Biochemist: How does a binder cover a greasy patch of methionine, valine and leucine while accommodating the charges around its rim? The target is the BFN domain of bifunctional nuclease 1 from Oryza sativa subsp. japonica.

Target sequence: CVQNNPRVLRLRDSAPHHAIVLKMEDGSDLLLPIIVMETPSIMLLAALRNIRIPRPTIYNVVKEMTERMGYAVRLVRITEMVHDAYYSRLYLAKIGNEEETISLDLKPSDAINIAFRCKVPIQVNRRIAYNNGLKV

Starting minibinder, 94 residues: MEELTEEEVLEKLREAHKKHVNGEITNDELVEKQFQIAKRAKKEAFVRAMILSILETAENPLEKGQIDKDYDAVEDQMEIFAKLSEKEKEYEAQ

Backbone model:
Amino acid sequence: CVQNNPRVLRLRDSAPHHAIVLKMEDGSDLLLPIIVMETPSIMLLAALRNIRIPRPTIYNVVKEMTERMGYAVRLVRITEMVHDAYYSRLYLAKIGNEEETISLDLKPSDAINIAFRCKVPIQVNRRIAYNNGLKV
Amino acid sequence: MEELTEEEVLEKLREAHKKHVNGEITNDELVEKQFQIAKRAKKEAFVRAMILSILETAENPLEKGQIDKDYDAVEDQMEIFAKLSEKEKEYEAQ
Repeated sequence: CVQNNPRVLRLRDSAPHHAIVLKMEDGSDLLLPIIVMETPSIMLLAALRNIRIPRPTIYNVVKEMTERMGYAVRLVRITEMVHDAYYSRLYLAKIGNEEETISLDLKPSDAINIAFRCKVPIQVNRRIAYNNGLKV
Repeated sequence: MEELTEEEVLEKLREAHKKHVNGEITNDELVEKQFQIAKRAKKEAFVRAMILSILETAENPLEKGQIDKDYDAVEDQMEIFAKLSEKEKEYEAQ
């Protein structure tokens, strides 16, 4: 699959549903809306707008725990769409040995929040982006 | 000491978290339970299960009061992980 480095563009907060919108930065200009639950959308929005939160979020806890255990988050990938739901995978590597990796499936909302806070790439499977992306 | 599967690790972590949230065990008791689970698991399985168990605390729909409780739980978790890390370092140094 081909790597895309999408930018989180927008959250919808005026409908019964919330969405994270990823903009593909590979020249396609596709927009990929991902429906998410309210709490992870609010947490991501605060981070995107650089609003200070006086206490760490659950996603900061994940970052801290993995680092204390000797692993660094390296990337998140949106891997598939099944029955109108997106799936994602979080990839980590052992600090000091990039060949020793672990990965796990996460909800896109959690994975994207973690990736943003760890300042690592979000990738979208090329076929997912082209098949489901909106051209504007 | 018998090695736990990732699924067994996750279930034991879920049980420990439930007791902690319910006030049945203290932060230090949770640290000890997590440490004992970690000793019986491959590192990769433990790390994956810990990530999943942490994130599950945020899966329930949140009312305003629940959001405040989630912030307090995050601060507790930071302390717990610091203590867990210290225990693992001491154990490996032996």

Structural biologist: The binder lays its third helix across the patch and its fourth alongside, reaching a target loop. All the structures and binding outcomes here are computer predictions, with no measurement behind them.

Biochemist: Each design mutates the parent sequence, meaning the best binder so far. What does Tyr71 to Phe do in the binder's fourth helix?

Structural biologist: Predicted binding is about the same, so Tyr stays. Without its hydroxyl, the ring still rests against target Ile53, and the residue adds packing and a backbone hydrogen bond with target Arg55. These additions bring no clear benefit.

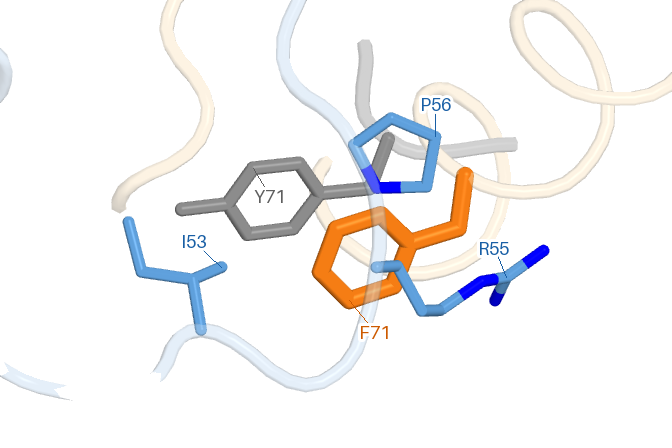
Binder Tyr71 to Phe, with the old side chain gray, the new one orange, and target Ile53, Arg55 and Pro56 blue. Only one of the repeated predictions is pictured each time, with dashes for its possible hydrogen bonds; the text follows the consensus of the predictions, so the two can differ.

Biochemist: And Val74 to Ala, a turn along that helix?

Structural biologist: That is predicted to strengthen binding, and it enters the parent sequence. Ala keeps valine's contacts with target Pro56, Thr57 and Ile58 but gives up Val61. Binder Tyr71 now reaches target Pro56 and Thr57, and binder Ile67 meets target Ile42. The smaller side chain may let these particular neighbors settle closer.

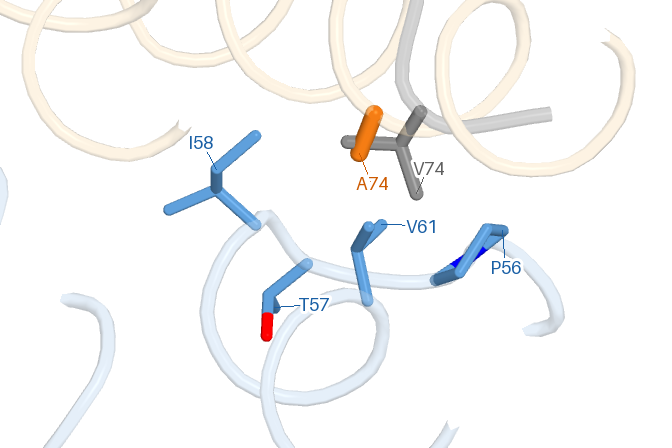
Binder Val74 to Ala, beside target Pro56, Thr57, Ile58 and Val61.

Biochemist: What about Arg48 to Leu in the third helix, with Ala74 back to Val?

Structural biologist: The pair is a predicted loss and is dropped. Arg48 touches target Leu104, while Leu also covers Ile102 and Ser103 on that strand. Val74 regains target Val61, but binder Ile67 leaves target Ile42. Reversing the previous mutation could explain the result, so Leu48 cannot be judged separately.

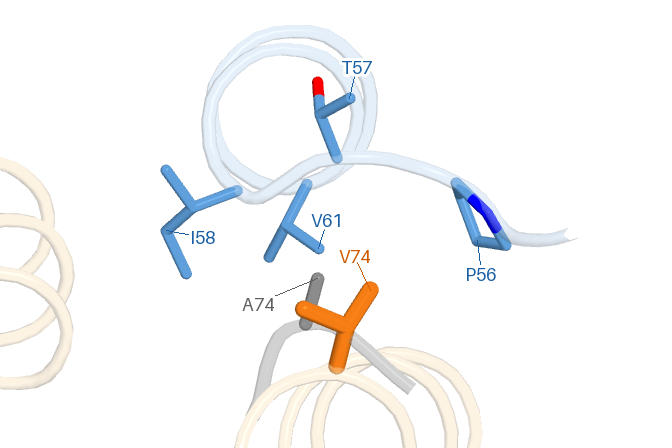
Binder Ala74 to Val, with target Pro56, Thr57, Ile58 and Val61.

Biochemist: Suppose Glu44 goes to Val in the third helix, and Met78 to Arg in the fourth?

Structural biologist: This design is predicted to bind more weakly, and neither mutation stays. Val44, like Glu, touches target Ile102. Met78 lies across target Pro56, Asn60, Val61 and Glu64, whereas Arg forms a salt bridge with that glutamate and contacts target Arg68. An exposed charge pair may not repay the lost packing, though either mutation could be responsible.

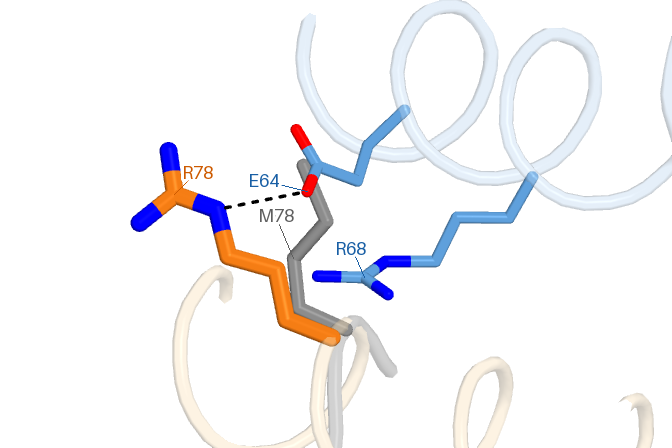
Binder Met78 to Arg near target Glu64 and Arg68, with the old binder overlaid on the new pose.

Biochemist: How does Ile67 to Asn fare in the fourth helix?

Structural biologist: It is predicted to weaken binding, so Ile remains. Ile sits against target Thr39 and Ile42, while Asn only grazes the threonine. A polar amide is probably a poor substitute for branched hydrocarbon on that surface.

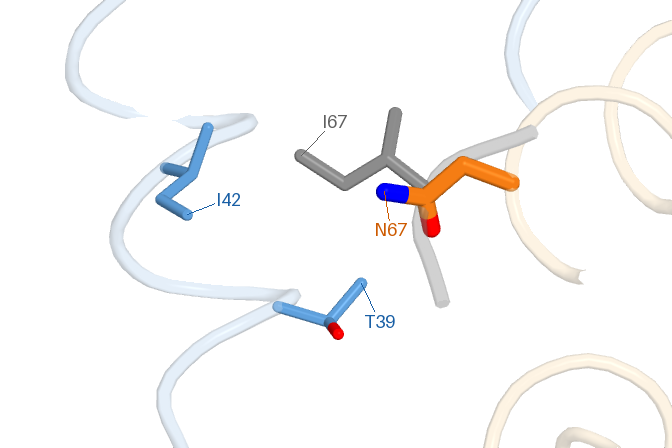
Binder Ile67 to Asn, next to target Thr39 and Ile42.

Biochemist: What happens with Ala74 to Tyr?

Structural biologist: A predicted loss, and Ala stays. The ring keeps target Pro56 but trades Thr57 and Ile58 for Asn60 and Val61, while binder Ile67 loses target Ile42. So large a ring may disturb how this helix sits against the loop.

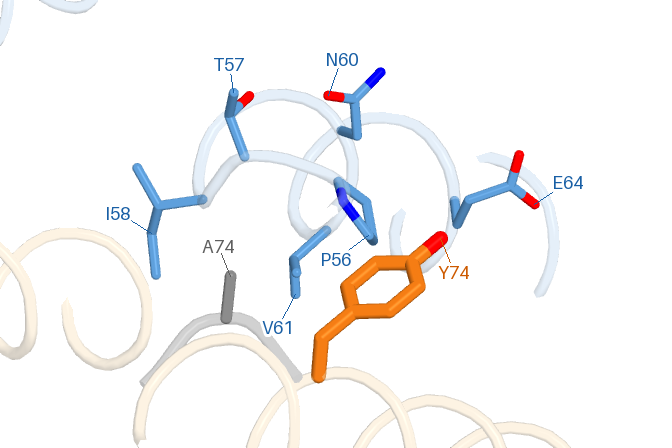
Binder Ala74 to Tyr, among target Pro56, Thr57, Ile58, Asn60, Val61 and Glu64.

Biochemist: And Leu52 to Lys in the third helix, together with Met78 to Ala?

Structural biologist: Weaker binding is predicted, so the parent sequence stands. Lys52 preserves leucine's contact with target Leu104. Ala78 only skims target Pro56 and Val61, and no longer reaches Asn60 or Glu64. Removing most of the methionine side chain is a plausible cost, but the pair does not isolate it.

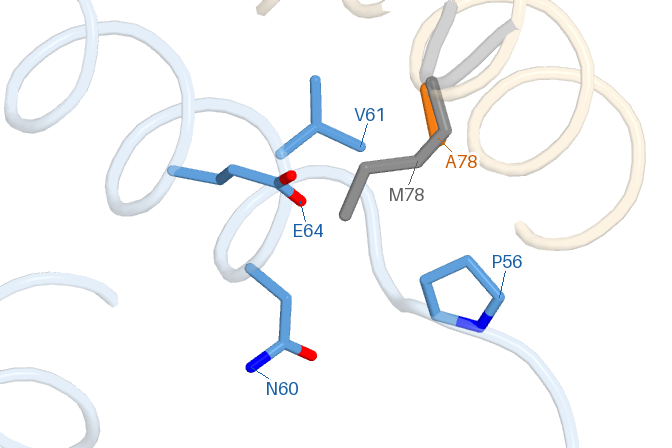
Binder Met78 to Ala, facing target Pro56, Asn60, Val61 and Glu64.

Biochemist: What does Glu75 to Asp do in the fourth helix?

Structural biologist: The design is predicted to bind more weakly, and Glu is retained. Both acids form a salt bridge with target Arg55 and touch Pro56 in the same loop. Asp is a methylene shorter, but its own contacts do not explain the difference.

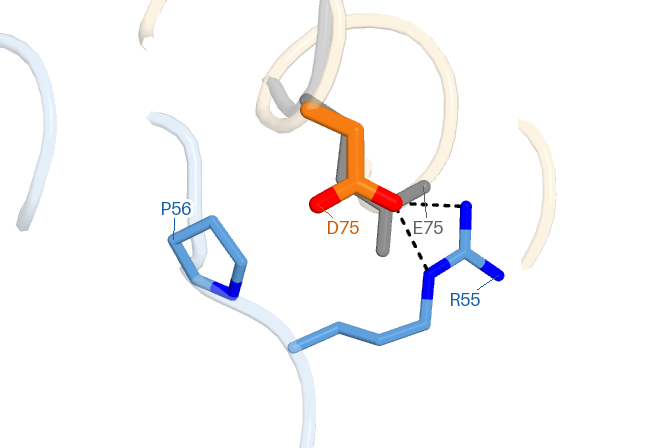
Binder Glu75 to Asp, beside target Arg55 and Pro56.

Biochemist: How about Leu55 to Ala with Pro61 to Val, both in the third helix?

Structural biologist: There is little predicted change, and neither is kept. Leu55 contacts target Tyr59, Val62, Leu106 and Asp110, while Ala merely brushes the last two. Val61 loses proline's faint contact with target Met37. The contacts leave it unclear why shedding so much packing is tolerated.

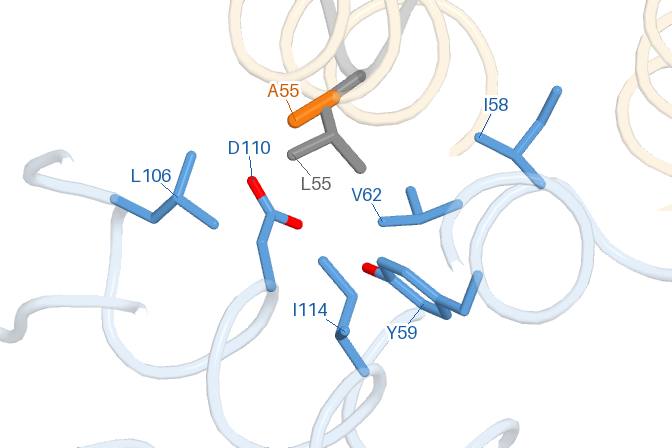
Binder Leu55 to Ala, among target Ile58, Tyr59, Val62, Leu106, Asp110 and Ile114.

Biochemist: And Pro61 to Leu with Met78 to Asn?

Structural biologist: Predicted binding holds level, leaving the parent sequence as it is. Leu61 finds no lasting partner, and Asn78 has only glancing contact with target Val61, Glu64 and Arg68. That cautions against blaming the earlier predicted losses on missing methionine packing alone.

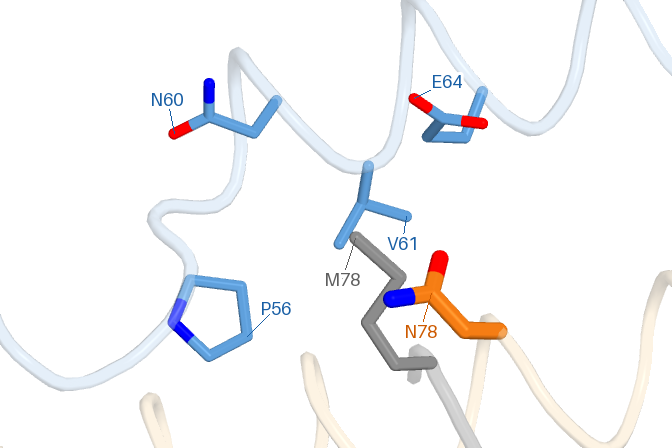
Binder Met78 to Asn, with target Pro56, Asn60, Val61 and Glu64.

Biochemist: What about Met78 to Leu by itself?

Structural biologist: It makes no appreciable difference to predicted binding, so Met stays. Leu keeps target Pro56 and Val61 while letting go of Asn60 and Glu64. It appears to be an adequate hydrophobic replacement.

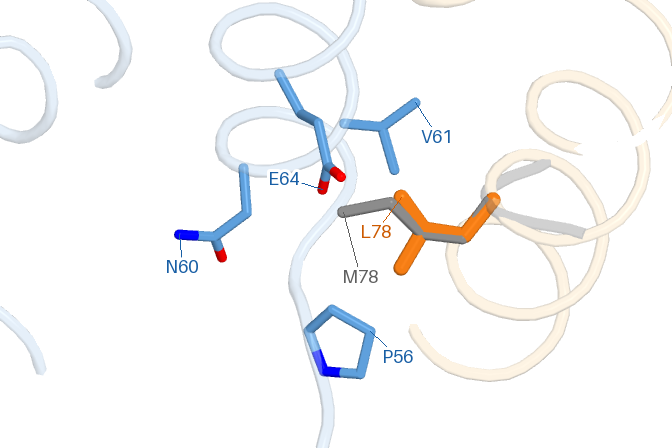
Binder Met78 to Leu, near target Pro56, Asn60, Val61 and Glu64.

Biochemist: What comes of Tyr71 to Trp and Phe81 to Val, both in the binder's fourth helix?

Structural biologist: Together they give a predicted gain, and both are carried forward. Trp71 contacts target Ile53, Arg55 and Thr57, as Tyr does, though it misses Pro56. Val81 keeps target Met65 and exchanges Arg68 and Met69 for Glu64, while binder Ser85 picks up that arginine. The broad indole may cover the loop better, or Val may ease the helix's fit; the credit cannot be divided.

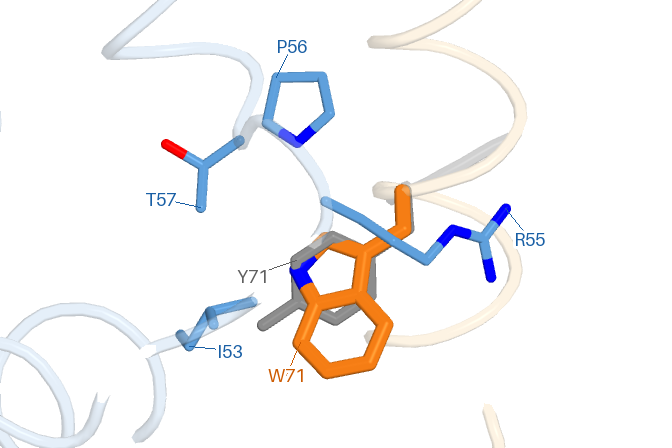
Binder Tyr71 to Trp, beside target Ile53, Arg55, Pro56 and Thr57.

Biochemist: And Leu52 to Lys, this time with Asp70 to Tyr in the fourth helix?

Structural biologist: This design is predicted to bind slightly more tightly and becomes the parent sequence. Lys52 still touches target Leu104. Asp70 meets only target Met43, whereas Tyr extends to target Thr57 and Ile58 and hydrogen bonds to the latter's backbone. A ring with a polar tip seems suited to that mixed surface, although Lys52 may contribute too.

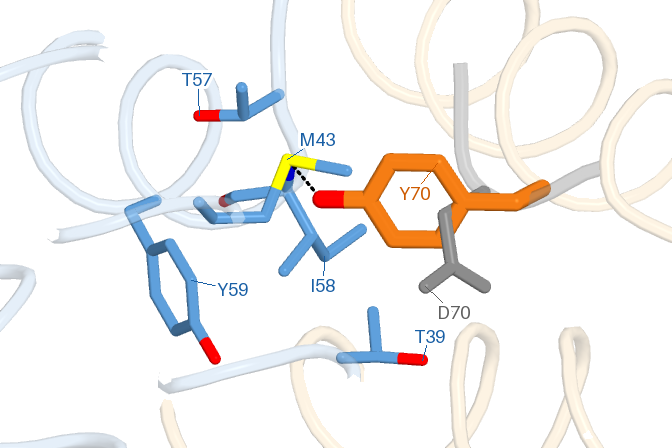
Binder Asp70 to Tyr, among target Thr39, Met43, Thr57, Ile58 and Tyr59.

Biochemist: How does the binder respond to Thr57 to Leu in its third helix, plus Ala74 to His?

Structural biologist: Predicted binding is essentially unchanged, and neither is adopted. Binder position 57 hardly reaches target Ile58 either way. Ala74 now touches just target Thr57; His adds target Pro56 and Ile58, with a hydrogen bond to the proline's backbone. Binder Tyr70 meanwhile loses target Met43 and Thr57, perhaps offsetting those additions.

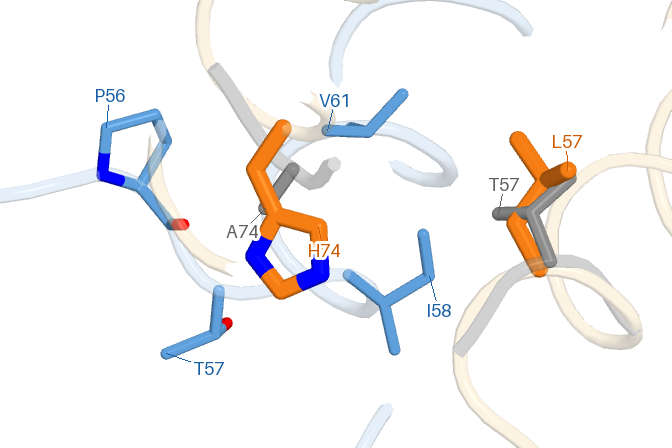
Binder Ala74 to His and Thr57 to Leu, with target Pro56, Thr57, Ile58 and Val61.

Biochemist: What about Met50 to Arg in the third helix?

Structural biologist: That is a large predicted loss, so Met remains. Met50 lies against target Met65 in the hydrophobic patch. With Arg, the binder cannot be placed reliably, so its new contacts are unknown. The likely difficulty is burying a charge against nonpolar surface.

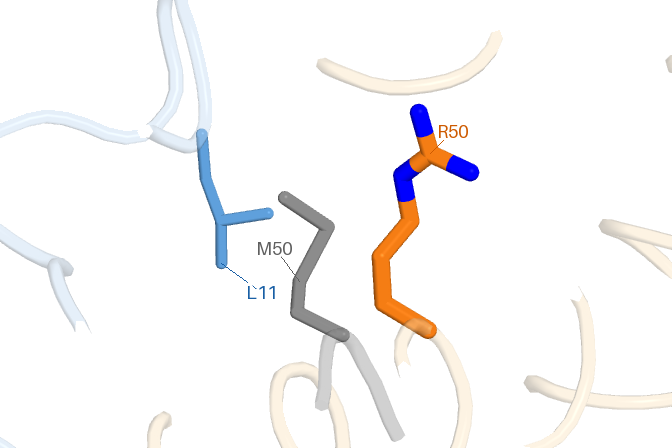
Binder Met50 to Arg with target Leu11, the old binder overlaid on the new pose.

Biochemist: And Ala74 to Val alone, in the present parent sequence?

Structural biologist: The two are predicted to bind about equally, and Ala is kept. Val adds target Pro56 and Ile58 to Thr57, while binder Tyr70 and Trp71 lose some packing. Alanine's earlier advantage apparently depends on the surrounding residues.

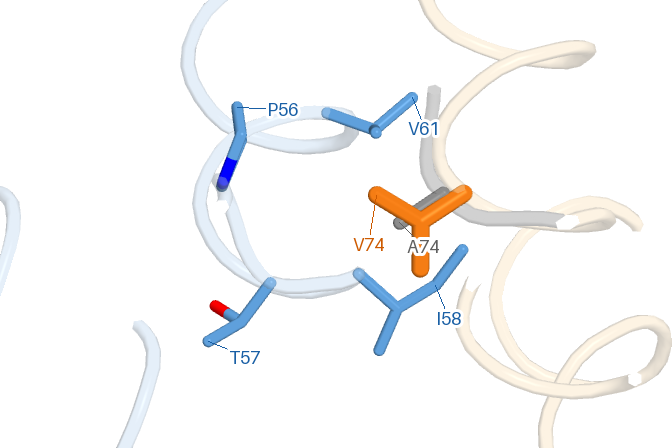
Binder Ala74 to Val, facing target Pro56, Thr57, Ile58 and Val61.

Biochemist: What does Ala82 to Lys do, farther along the fourth helix?

Structural biologist: It is predicted to strengthen binding slightly and joins the parent sequence. Ala scarcely reaches target Arg68, whereas Lys lies against both that residue and target Glu64. Its longer chain probably helps cover the rim; no salt bridge from it is evident.

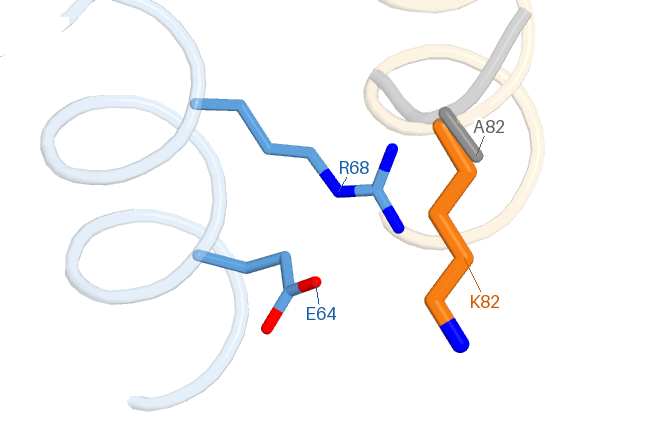
Binder Ala82 to Lys, beside target Glu64 and Arg68.

Biochemist: And Glu44 to Tyr?

Structural biologist: Predicted binding barely moves, so Glu stays. Both side chains touch target Ile102. Tyr removes a negative charge near target Glu100, but binder Lys43 loses target Met69 and Tyr71. The repulsion may be minor, or the effects may cancel.

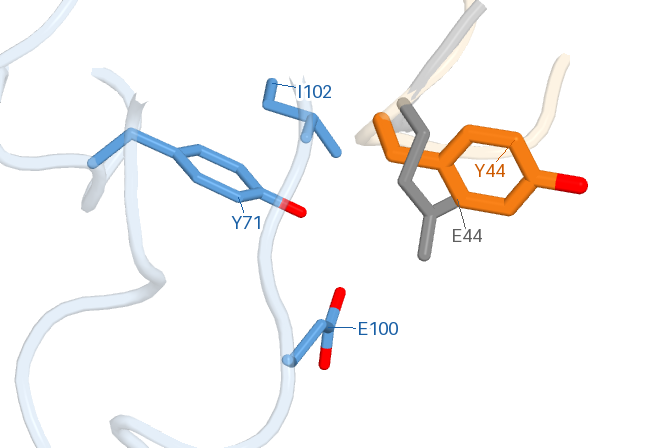
Binder Glu44 to Tyr, near target Tyr71, Glu100 and Ile102.

Biochemist: Which design comes out best overall?

Structural biologist: The one combining Leu52 to Lys, Asp70 to Tyr, Tyr71 to Trp, Val74 to Ala, Phe81 to Val and Ala82 to Lys. It is predicted to bind far more tightly than the start, with a confidently modelled interface.

Its sequence: MEELTEEEVLEKLREAHKKHVNGEITNDELVEKQFQIAKRAKKEAFVRAMIKSILETAENPLEKGQIDKYWDAAEDQMEIVKKLSEKEKEYEAQ

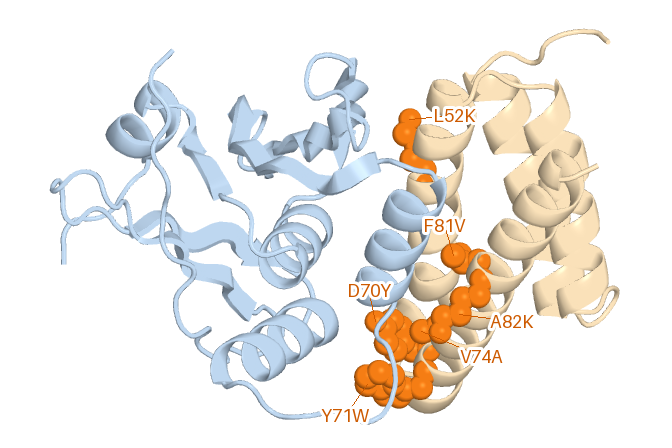
The whole final complex, with the target pale blue, the binder pale orange, and side chains that differ from the start as orange spheres.

Biochemist: So what does this target want from a binder?

Structural biologist: The predictions favor a hydrophobic face on the third helix, with binder Met50 against target Met65. Binder Val47, Ile51 and Ile54 also cover the patch, though no mutation tests them. On the fourth helix, they favor nonpolar Ile67 and the combinations containing aromatic Tyr70 and Trp71, near the target loop, and compact Val81. Ala at binder position 74 is never bettered, although Val matches it in the later setting, and Met or Leu serves at 78.

At the rim, they favor binder Glu75 paired with target Arg55, and binder Lys82 reaching target Glu64 and Arg68. Above all, they argue against Arg at binder position 50, and also against Asn at 67, Tyr at 74 and Asp at 75. Arg and Ala at 78 remain suspect, since each appears only alongside another mutation.